# A minibinder for the molybdopterin synthase catalytic subunit

Let's begin with the starting design, an 80-residue minibinder that laid its first strand and second helix against the molybdopterin synthase catalytic subunit from Alphaproteobacteria. Every structure and binding outcome here was computed, and none came from an assay.

The target: MIELVERSIDPARLLTAFAERVAGAGAMVSFTGIVRGEAGKGVEALFLDHAPVLTAREIERAAAEARDRWRLVGSCIVHRVGRIGVGETVVFAATAAAHRREAFEACDFLVDFLKTDAPFWKKEIRRSGEAWIEPSKRDYGDRDRWR

The starting design: MAIRVHLAREVEEEDGRRVLVIYLMVASDEGVAVEEVRLAEGASPEEKESAKRSLKEFLKANGVDEEVQEELMKIIEKLI

Structure prediction before any mutation:
């Protein structure tokens, strides 16, 4: 299941629903991403823009790749778009497989994709103004592990 | 033919001035095509329009469907 939503998301409810859909899997791994404020920078929110058709298409392609590579029983990605306040959940990602290694690796792969290659354009909203931001050098390094 | 498109924004420094770089890459079974436009700090409206036109023509020339072209041009408008 893949959703792009402006509304707030509840990771606990998403995890419970996912567990019901993948009953019989040997392992389930989930990730919850939360917007952090950096001390002293006055960050109030993150704005995520996207290309609705392209972004959905690219996330679906990445999920299909993960499913085939790790033989997943199921996967789930719910990602927010628009304005997301500090402390709010921005993304929930989950994978299920017969064994833990596959579930861990696939979830890690999907999160790395979402932080780098997924067509999102991120803007920090600060008390002092707004700034477009890029994935970090670390984010690209983490993504490159899967190549 | 599976077409993948990547759009990135970078800020560089040249001769003590900020330069905005918009980078497009289109990958397909035929290969990889790249287009880059550069806008110095204080670029005129005319320079910005020329850059947008170049990026739009690149997307079209490389087989990106019209719906995705429109979506990406809306993003580019905000980035420039």
């Amino acid at each position: 299941m893949i959703e792009l939503v402006e509304r707030s998301i509840d990771p606990a409810r998403l995890l419970t629903a996912f567990a019901e859909r993948v009953a019989g899997a040997g392992a389930m791994v989930s990730f919850t991403g939360i917007v952090r404020g950096e001390a002293g920078k006055g960050v109030e929110a993150l704005f995520l823009d996207h290309a609705p058709v392209l972004t959905a298409r690219e996330i679906e392609r990445a999920a299909a790749e993960a499913r085939d590579r790790w033989r997943l029983v199921g996967s789930c990605i719910v990602h927010r778009v628009g304005r997301i306040g500090v402390g709010e959940t921005v993304v929930f990602a989950a994978t299920a497989a017969a064994h833990r290694r596959e579930a861990f690796e696939a979830c890690d792969f999907l999160v790395d994709f979402l932080k780098t290659d997924a067509p999102f354009w991120k803007k920090e909203i600060r008390r002092s103004g707004e700034a477009w931001i890029e994935p970090s050098k670390r984010d690209y390094g983490d993504r490159d592990r899967w190549r | 033919m599976a077409i993948r498109v990547h759009l990135a924004r970078e800020v560089e420094e040249e001769d003590g001035r900020r330069v905005l770089v918009i980078y497009l890459m289109v990958a397909s079974d035929e290969g990889v095509a790249v287009e880059e436009v550069r806008l110095a700090e204080g670029a005129s409206p005319e320079e910005k329009e020329s850059a947008k036109r170049s990026l739009k023509e690149f997307l079209k020339a490389n087989g990106v469907d019209e719906e995705v072209q429109e979506e990406l041009m809306k993003i580019i408008e905000k980035l420039i």

Along the binder's first strand, Arg4 lay against target Arg61, Leu7 met target Trp121 through both backbone and side chain, and Arg9 rested on target Trp132. From the second helix, Glu67, Val68, Glu71 and Leu72 covered the target's stretch from Ala51 to Leu54. Binder Leu72 and Ile75 touched target Trp121, and binder Leu79 reached target Trp132. Salt bridges joined binder Asp65 to target Arg57 and binder Lys78 to target Asp49.

In each round, a script made substitutions in the best design so far.

## 1. p.Leu72Met

First came p.Leu72Met, probably far looser than the starting design. Binder Leu72 had sat against target Leu54 and Trp121, and with methionine the binder could not be placed reliably. Both side chains are hydrophobic, so this spot may have preferred leucine's branched shape to a flexible chain. Leucine stayed.

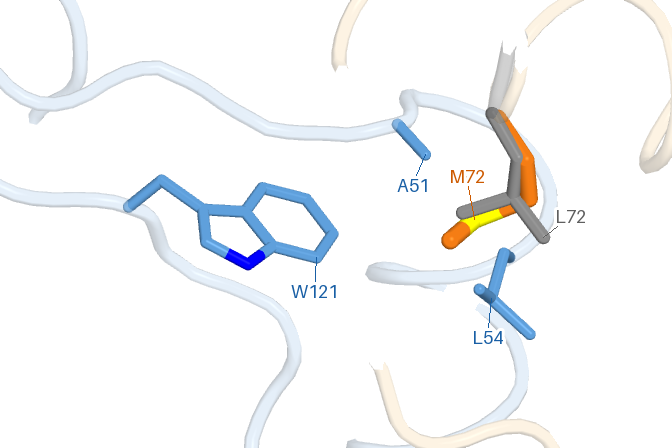
Here is p.Leu72Met, with the old side chain gray, the new one orange, and target Ala51, Leu54 and Trp121 blue. In every panel, a dashed line is a polar contact in that particular model; the text goes by what most predictions agree on, which may be fewer bonds.

## 2. p.Arg4Pro + p.Leu7Trp + p.Leu72Tyr

With p.Arg4Pro + p.Leu7Trp + p.Leu72Tyr included, the binder was predicted to fall far behind the starting design. Arginine had touched target Arg61, and both leucines had touched target Trp121. No trustworthy arrangement emerged. The larger rings may have crowded that tryptophan, though no substitution could be blamed separately. The set was dropped.

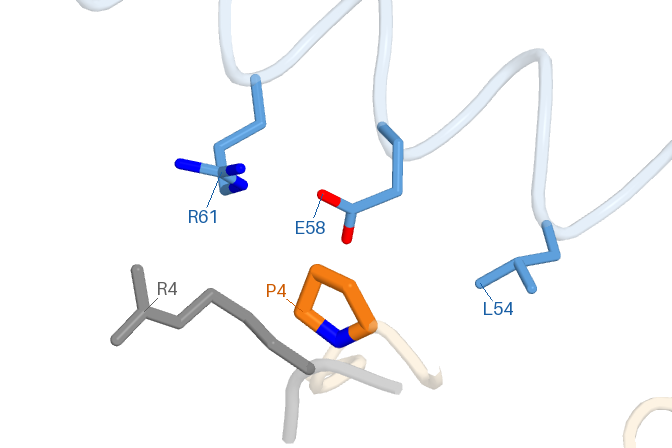
The variant is overlaid on the earlier pose, showing p.Arg4Pro near target Leu54, Glu58 and Arg61.

## 3. p.Glu71Asp

When p.Glu71Asp went in, the starting design remained much the better predicted binder. Binder Glu71 had hydrogen-bonded to the backbone of target Val53 and Leu54, at the beginning of a helix, where exposed amides welcome a carboxylate. Aspartate, a carbon shorter, kept the bond to Val53 but lost its packing there and the bond to Leu54. Reach seemed to matter.

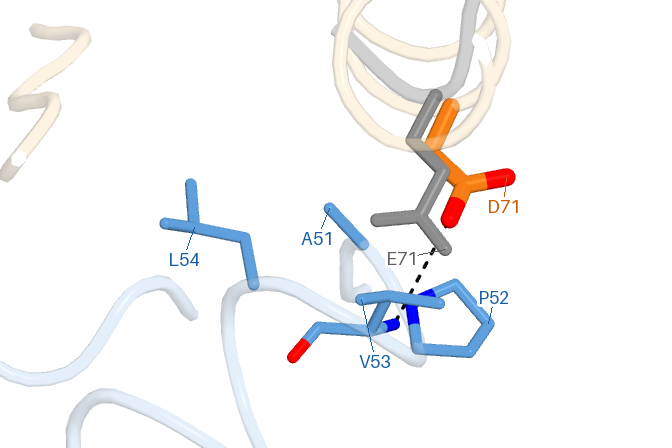
This view shows p.Glu71Asp beside target Ala51, Pro52, Val53 and Leu54.

## 4. p.Glu71Gly + p.Leu72Phe + p.Ile75Lys

The thing to know about p.Glu71Gly + p.Leu72Phe + p.Ile75Lys is that it greatly weakened the modelled interaction. The binder's placement became uncertain, so we can only reason from the old contacts. Glycine removed the carboxylate that had held the target backbone, phenylalanine added bulk by target Leu54, and lysine put a charge where isoleucine had met target Trp121. None was kept.

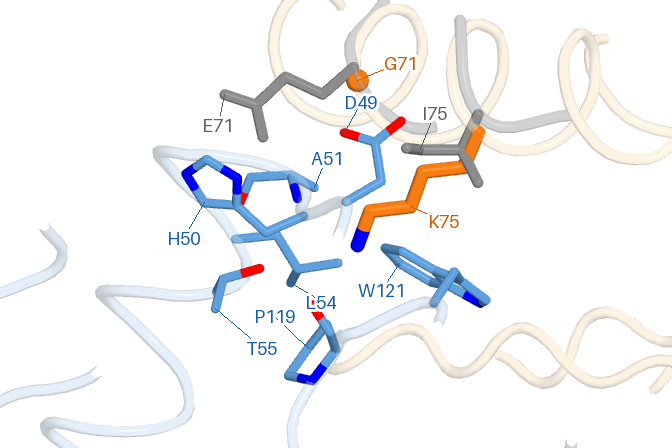
Overlaid on the earlier pose, p.Ile75Lys and p.Glu71Gly appear near target Asp49, Ala51, Leu54 and Trp121.

## 5. p.Asp65Gln + p.Leu79Gly

The computed binding call for p.Asp65Gln + p.Leu79Gly was a large loss, and the pair was discarded. Glutamine lacked the charge for a salt bridge to target Arg57, and glycine had no side chain to cover target Trp132. Glycine also tends to loosen helices. Any of these might explain why the binder found no dependable position.

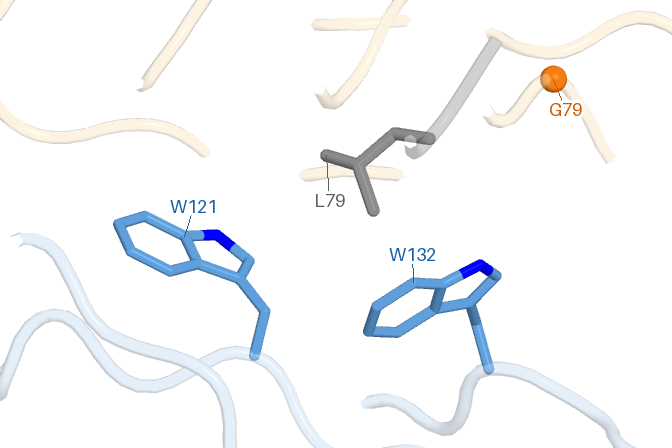
With the variant placed on the earlier pose, p.Leu79Gly is seen beside target Trp121 and Trp132.

## 6. p.Glu67Val + p.Val68Ile

Next came p.Glu67Val + p.Val68Ile, probably tighter than the starting design. Binder Val67 touched target Val53 as glutamate had, but with a wholly nonpolar side chain. The longer Ile68 kept the contact with target Leu54 and also reached Val53. Together they plausibly covered this hydrophobic patch better, and the variant became the best design so far.

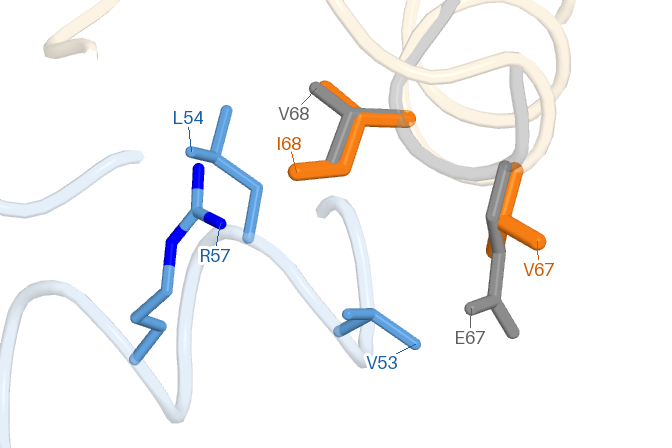
Here p.Val68Ile and p.Glu67Val appear with target Val53, Leu54 and Arg57.

## 7. p.Glu71Pro + p.Leu72Met + p.Ile75Phe

As long as it carried p.Glu71Pro + p.Leu72Met + p.Ile75Phe, the binder was expected to trail the best design so far badly. It had no convincing placement. Proline gave up glutamate's bonds to the target backbone and probably strained the binder's helix, methionine had already fared poorly alone, and phenylalanine may have crowded target Trp121. All were left behind.

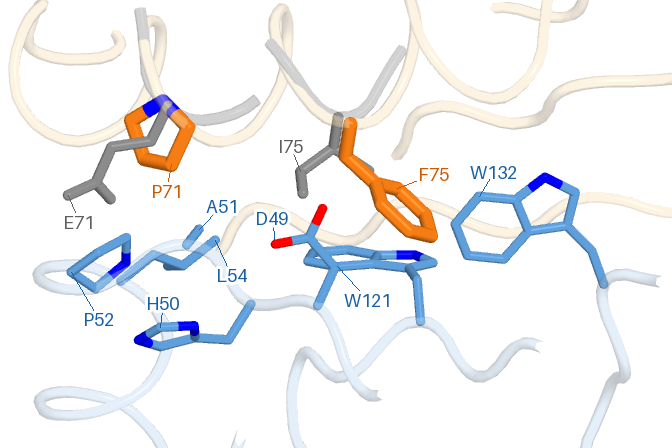
An overlay on the earlier pose shows p.Glu71Pro and p.Ile75Phe near target Asp49, Pro52, Leu54 and Trp121.

## 8. p.His6Lys

Once p.His6Lys went in, the best design so far was outperformed in predicted binding. Binder His6, on the first strand, had made no lasting contact with the target. Lysine, longer and positively charged, formed a salt bridge with target Asp117. That attraction apparently outweighed the like charge of nearby target Arg143, and Lys6 was carried forward.

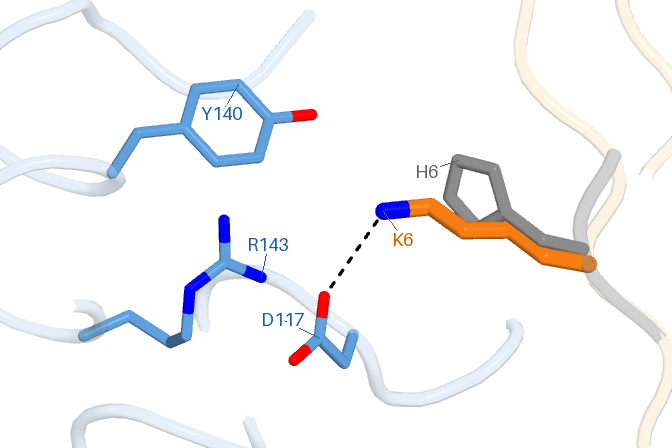
This is p.His6Lys among target Asp117, Tyr140 and Arg143.

## 9. p.Val5Phe + p.Arg9His + p.Leu72Val

The point about p.Val5Phe + p.Arg9His + p.Leu72Val is that it weakened the predicted interaction. Binder Phe5 made fuller contact with target Leu54, and His9 traded arginine's salt bridge to target Glu134 for hydrogen bonds. Binder Val72, however, only grazed Leu54 and lost target Trp121. That missing packing was a plausible cause, though it was not isolated. The set was rejected.

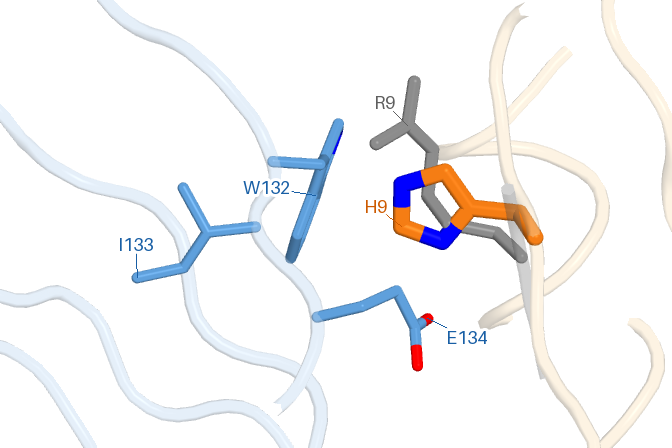
Here p.Arg9His lies beside target Trp132, Ile133 and Glu134.

## 10. p.Val5Pro + p.Glu10Thr + p.Ile75Val

For p.Val5Pro + p.Glu10Thr + p.Ile75Val, the computed binding call was a gain. Binder Pro5 settled against target Leu54, which valine had only brushed. Binder Thr10 hydrogen-bonded to target Glu134, removing a possibly repulsive negative charge. Binder Val75 let go of target Asp49 but kept Trp121, which binder Leu79 now touched too. Binder Arg9 lost its salt bridge to Glu134. Credit could not be divided, and all three substitutions went forward.

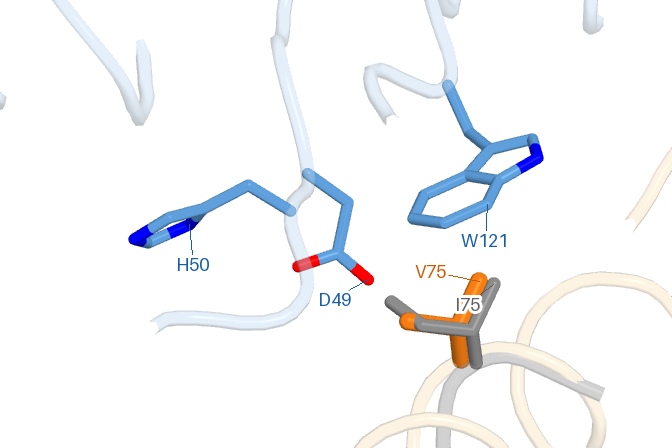
This view shows p.Ile75Val with target Asp49, His50 and Trp121.

## 11. p.Ala27Met

Then came p.Ala27Met, probably indistinguishable from the best design so far. This position lay on the binder's second strand, and neither alanine nor methionine kept up any contact with the target. The extra hydrophobic surface presumably had no partner, and alanine stayed.

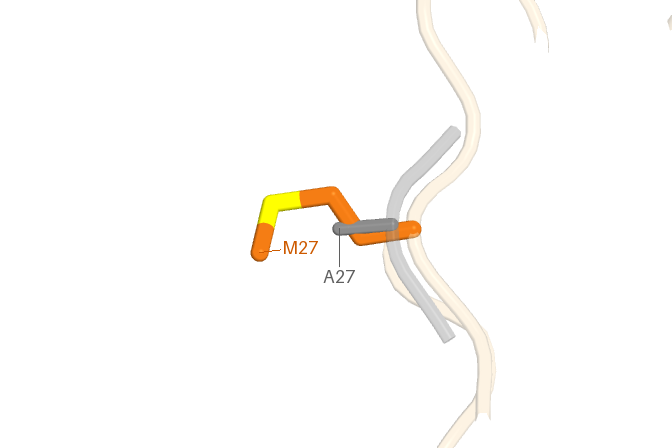
Here is p.Ala27Met, with no target residue near enough to draw.

## 12. p.Arg4His + p.Leu72Met

With p.Arg4His + p.Leu72Met included, the binder was predicted to do far worse than the best design so far. Binder Arg4 by now formed a salt bridge with target Glu58, which histidine replaced with hydrogen bonds to target Glu58 and Arg61. Binder Met72 kept target Leu54 but lost Trp121, and the binder shifted. Given round 1, methionine alone might have accounted for the loss. Neither was retained.

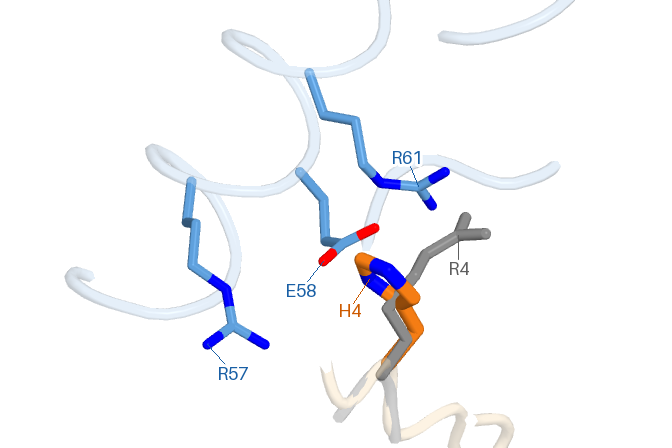
Target Arg57, Glu58 and Arg61 are drawn around p.Arg4His.

## 13. p.Arg4Glu + p.Pro5Val + p.Val67Ile

When p.Arg4Glu + p.Pro5Val + p.Val67Ile went ahead, the best design so far remained the better predicted binder and kept its place. Binder Val5 still touched target Leu54, and binder Ile67 still touched target Val53. The clearest difference was at binder position 4, where the salt bridge to target Glu58 became a meeting of negative charges. Repulsion was a likely contributor.

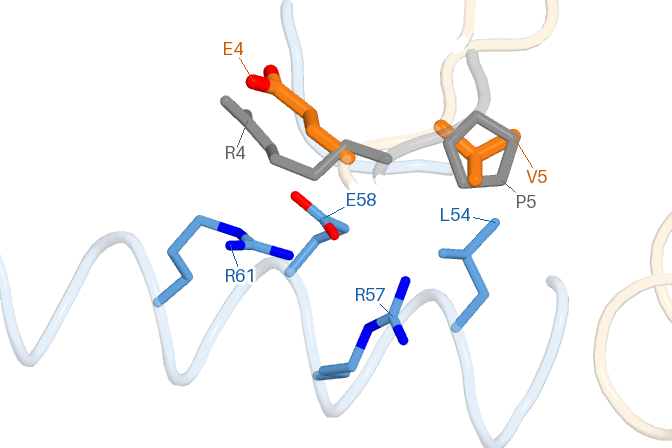
Here p.Arg4Glu and p.Pro5Val appear with target Leu54, Arg57, Glu58 and Arg61.

## 14. p.Pro5Phe + p.Leu7Ala + p.Glu71Ile

What to know about p.Pro5Phe + p.Leu7Ala + p.Glu71Ile is that it sharply weakened the modelled interaction, leaving no reliable placement. Phenylalanine replaced the proline by target Leu54, alanine was probably too small to cover target Trp121 as leucine had, and isoleucine's side chain could not make glutamate's hydrogen bonds to the target backbone. The variant was set aside.

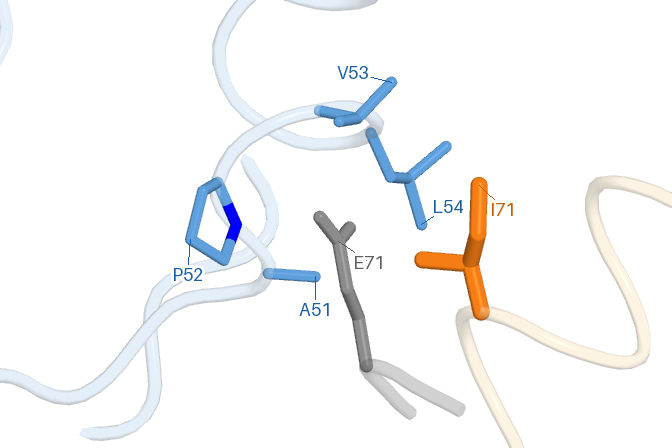
This is p.Glu71Ile next to target Ala51, Pro52, Val53 and Leu54.

## 15. p.Arg4His + p.Leu79Arg

The predicted binding call for p.Arg4His + p.Leu79Arg was a heavy loss. Histidine again gave up the salt bridge to target Glu58. Binder Arg79 kept target Trp132 but lost Trp121, while binder Arg9 came off Trp132 and binder Thr10 lost its bonds to target Glu134. A charge in this aromatic patch may have disturbed the neighbouring strand, although neither substitution was tested alone. Both were dropped.

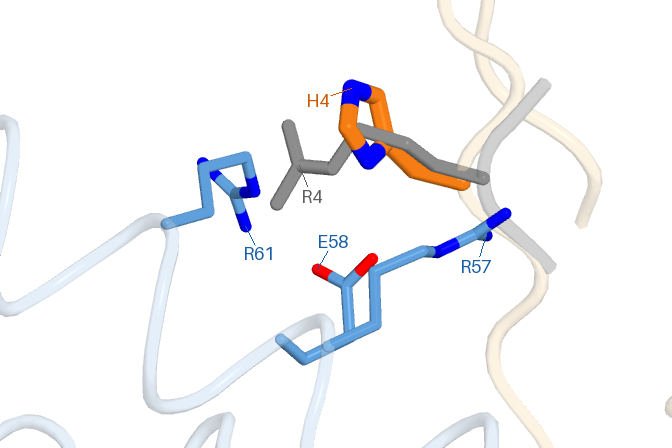
This view shows p.Arg4His facing target Arg57, Glu58 and Arg61.

## 16. p.Ala2Glu

Now consider p.Ala2Glu, which was probably level with the best design so far. Alanine, in the binder's opening loop, had no steady partner, whereas glutamate lay against target Arg57 and formed a salt bridge. Perhaps the cost of shedding water and ordering the loop cancelled the attraction. It was not adopted.

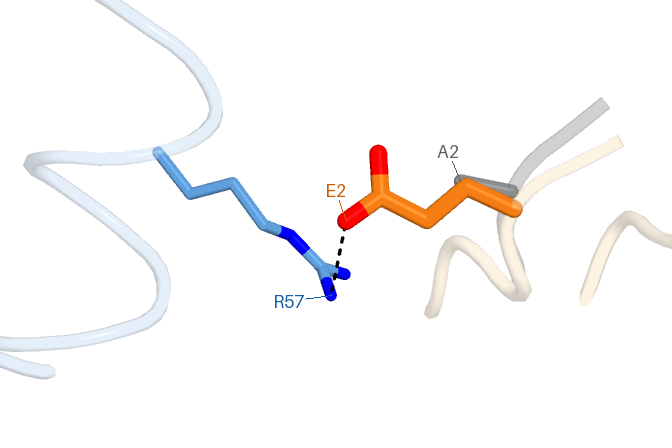
Here p.Ala2Glu is shown with target Arg57.

## 17. p.Ala61Glu

Carrying p.Ala61Glu, the binder was expected to track the best design so far closely. Neither side chain at this position in the binder's first helix engaged the target consistently. Elsewhere, binder Lys78 picked up a contact with target Trp132, with no evident benefit. Alanine remained.

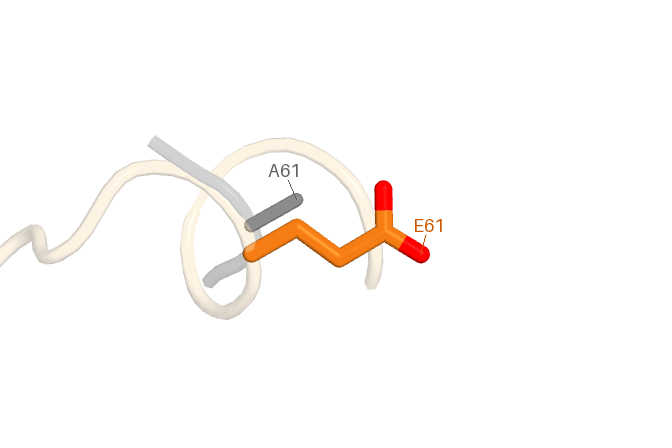
This is p.Ala61Glu, with no target residue close enough to appear.

## 18. p.Met1Asn + p.Leu7Glu + p.Ile68Glu

After p.Met1Asn + p.Leu7Glu + p.Ile68Glu went in, the best design so far remained by far the stronger predicted binder. Binder Glu7 lost leucine's packing and backbone bond to target Trp121 and ended up near the like charge of target Glu134. Binder Glu68 lost target Val53, and the whole binder moved. Both Asn1 and Glu68 found target Arg57, but those polar contacts apparently could not compensate. The set was discarded.

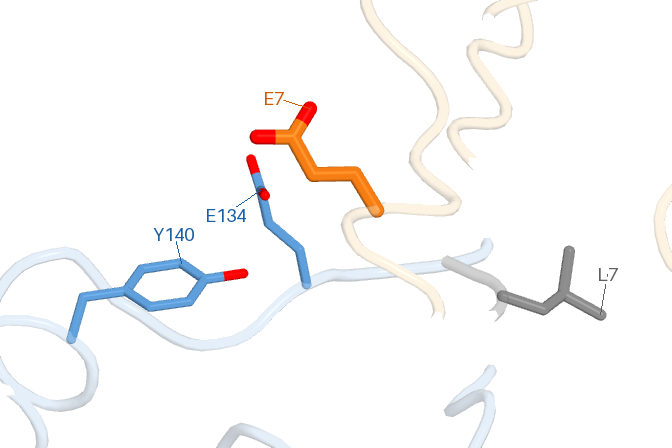
With the old binder overlaid on the new pose, p.Leu7Glu appears near target Glu134 and Tyr140.

## The resulting design and what the target wants

The best design overall came from round 10: MAIRPKLARTVEEEDGRRVLVIYLMVASDEGVAVEEVRLAEGASPEEKESAKRSLKEFLKANGVDEVIQEELMKVIEKLI

It carried p.Val5Pro + p.His6Lys + p.Glu10Thr + p.Glu67Val + p.Val68Ile + p.Ile75Val. It was predicted to bind far better than the starting design, and its interface was modelled with confidence.

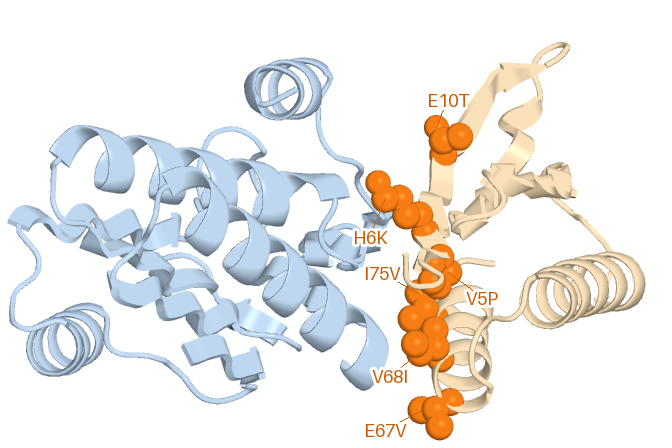
The whole final complex has the target in pale blue, the binder in pale orange, and side chains that differ from the start as orange spheres.

So what should we take away? The predictions favored a closely fitted hydrophobic centre, with binder Leu7, Leu72, Val75 and Leu79 around target Trp121, and binder Pro5, Val67 and Ile68 over target Val53 and Leu54. The clearest evidence, from single substitutions, supported leucine at binder position 72, a glutamate at 71 long enough to reach the backbone of target Val53 and Leu54, and lysine at 6 facing target Asp117.

Around that centre, the favored design paired binder Arg4 with target Glu58, binder Arg9 with target Trp132, binder Thr10 with target Glu134, and binder Lys78 with target Asp49, though their separate contributions were not tested.

The predictions went against shortening or removing the acid at binder position 71 and against every variant that replaced Leu72. They also disfavored combinations that replaced Arg4 or put charges at positions 7, 68, 75 or 79. Substitutions away from the interface, and an extra salt bridge from the opening loop, brought no predicted advantage.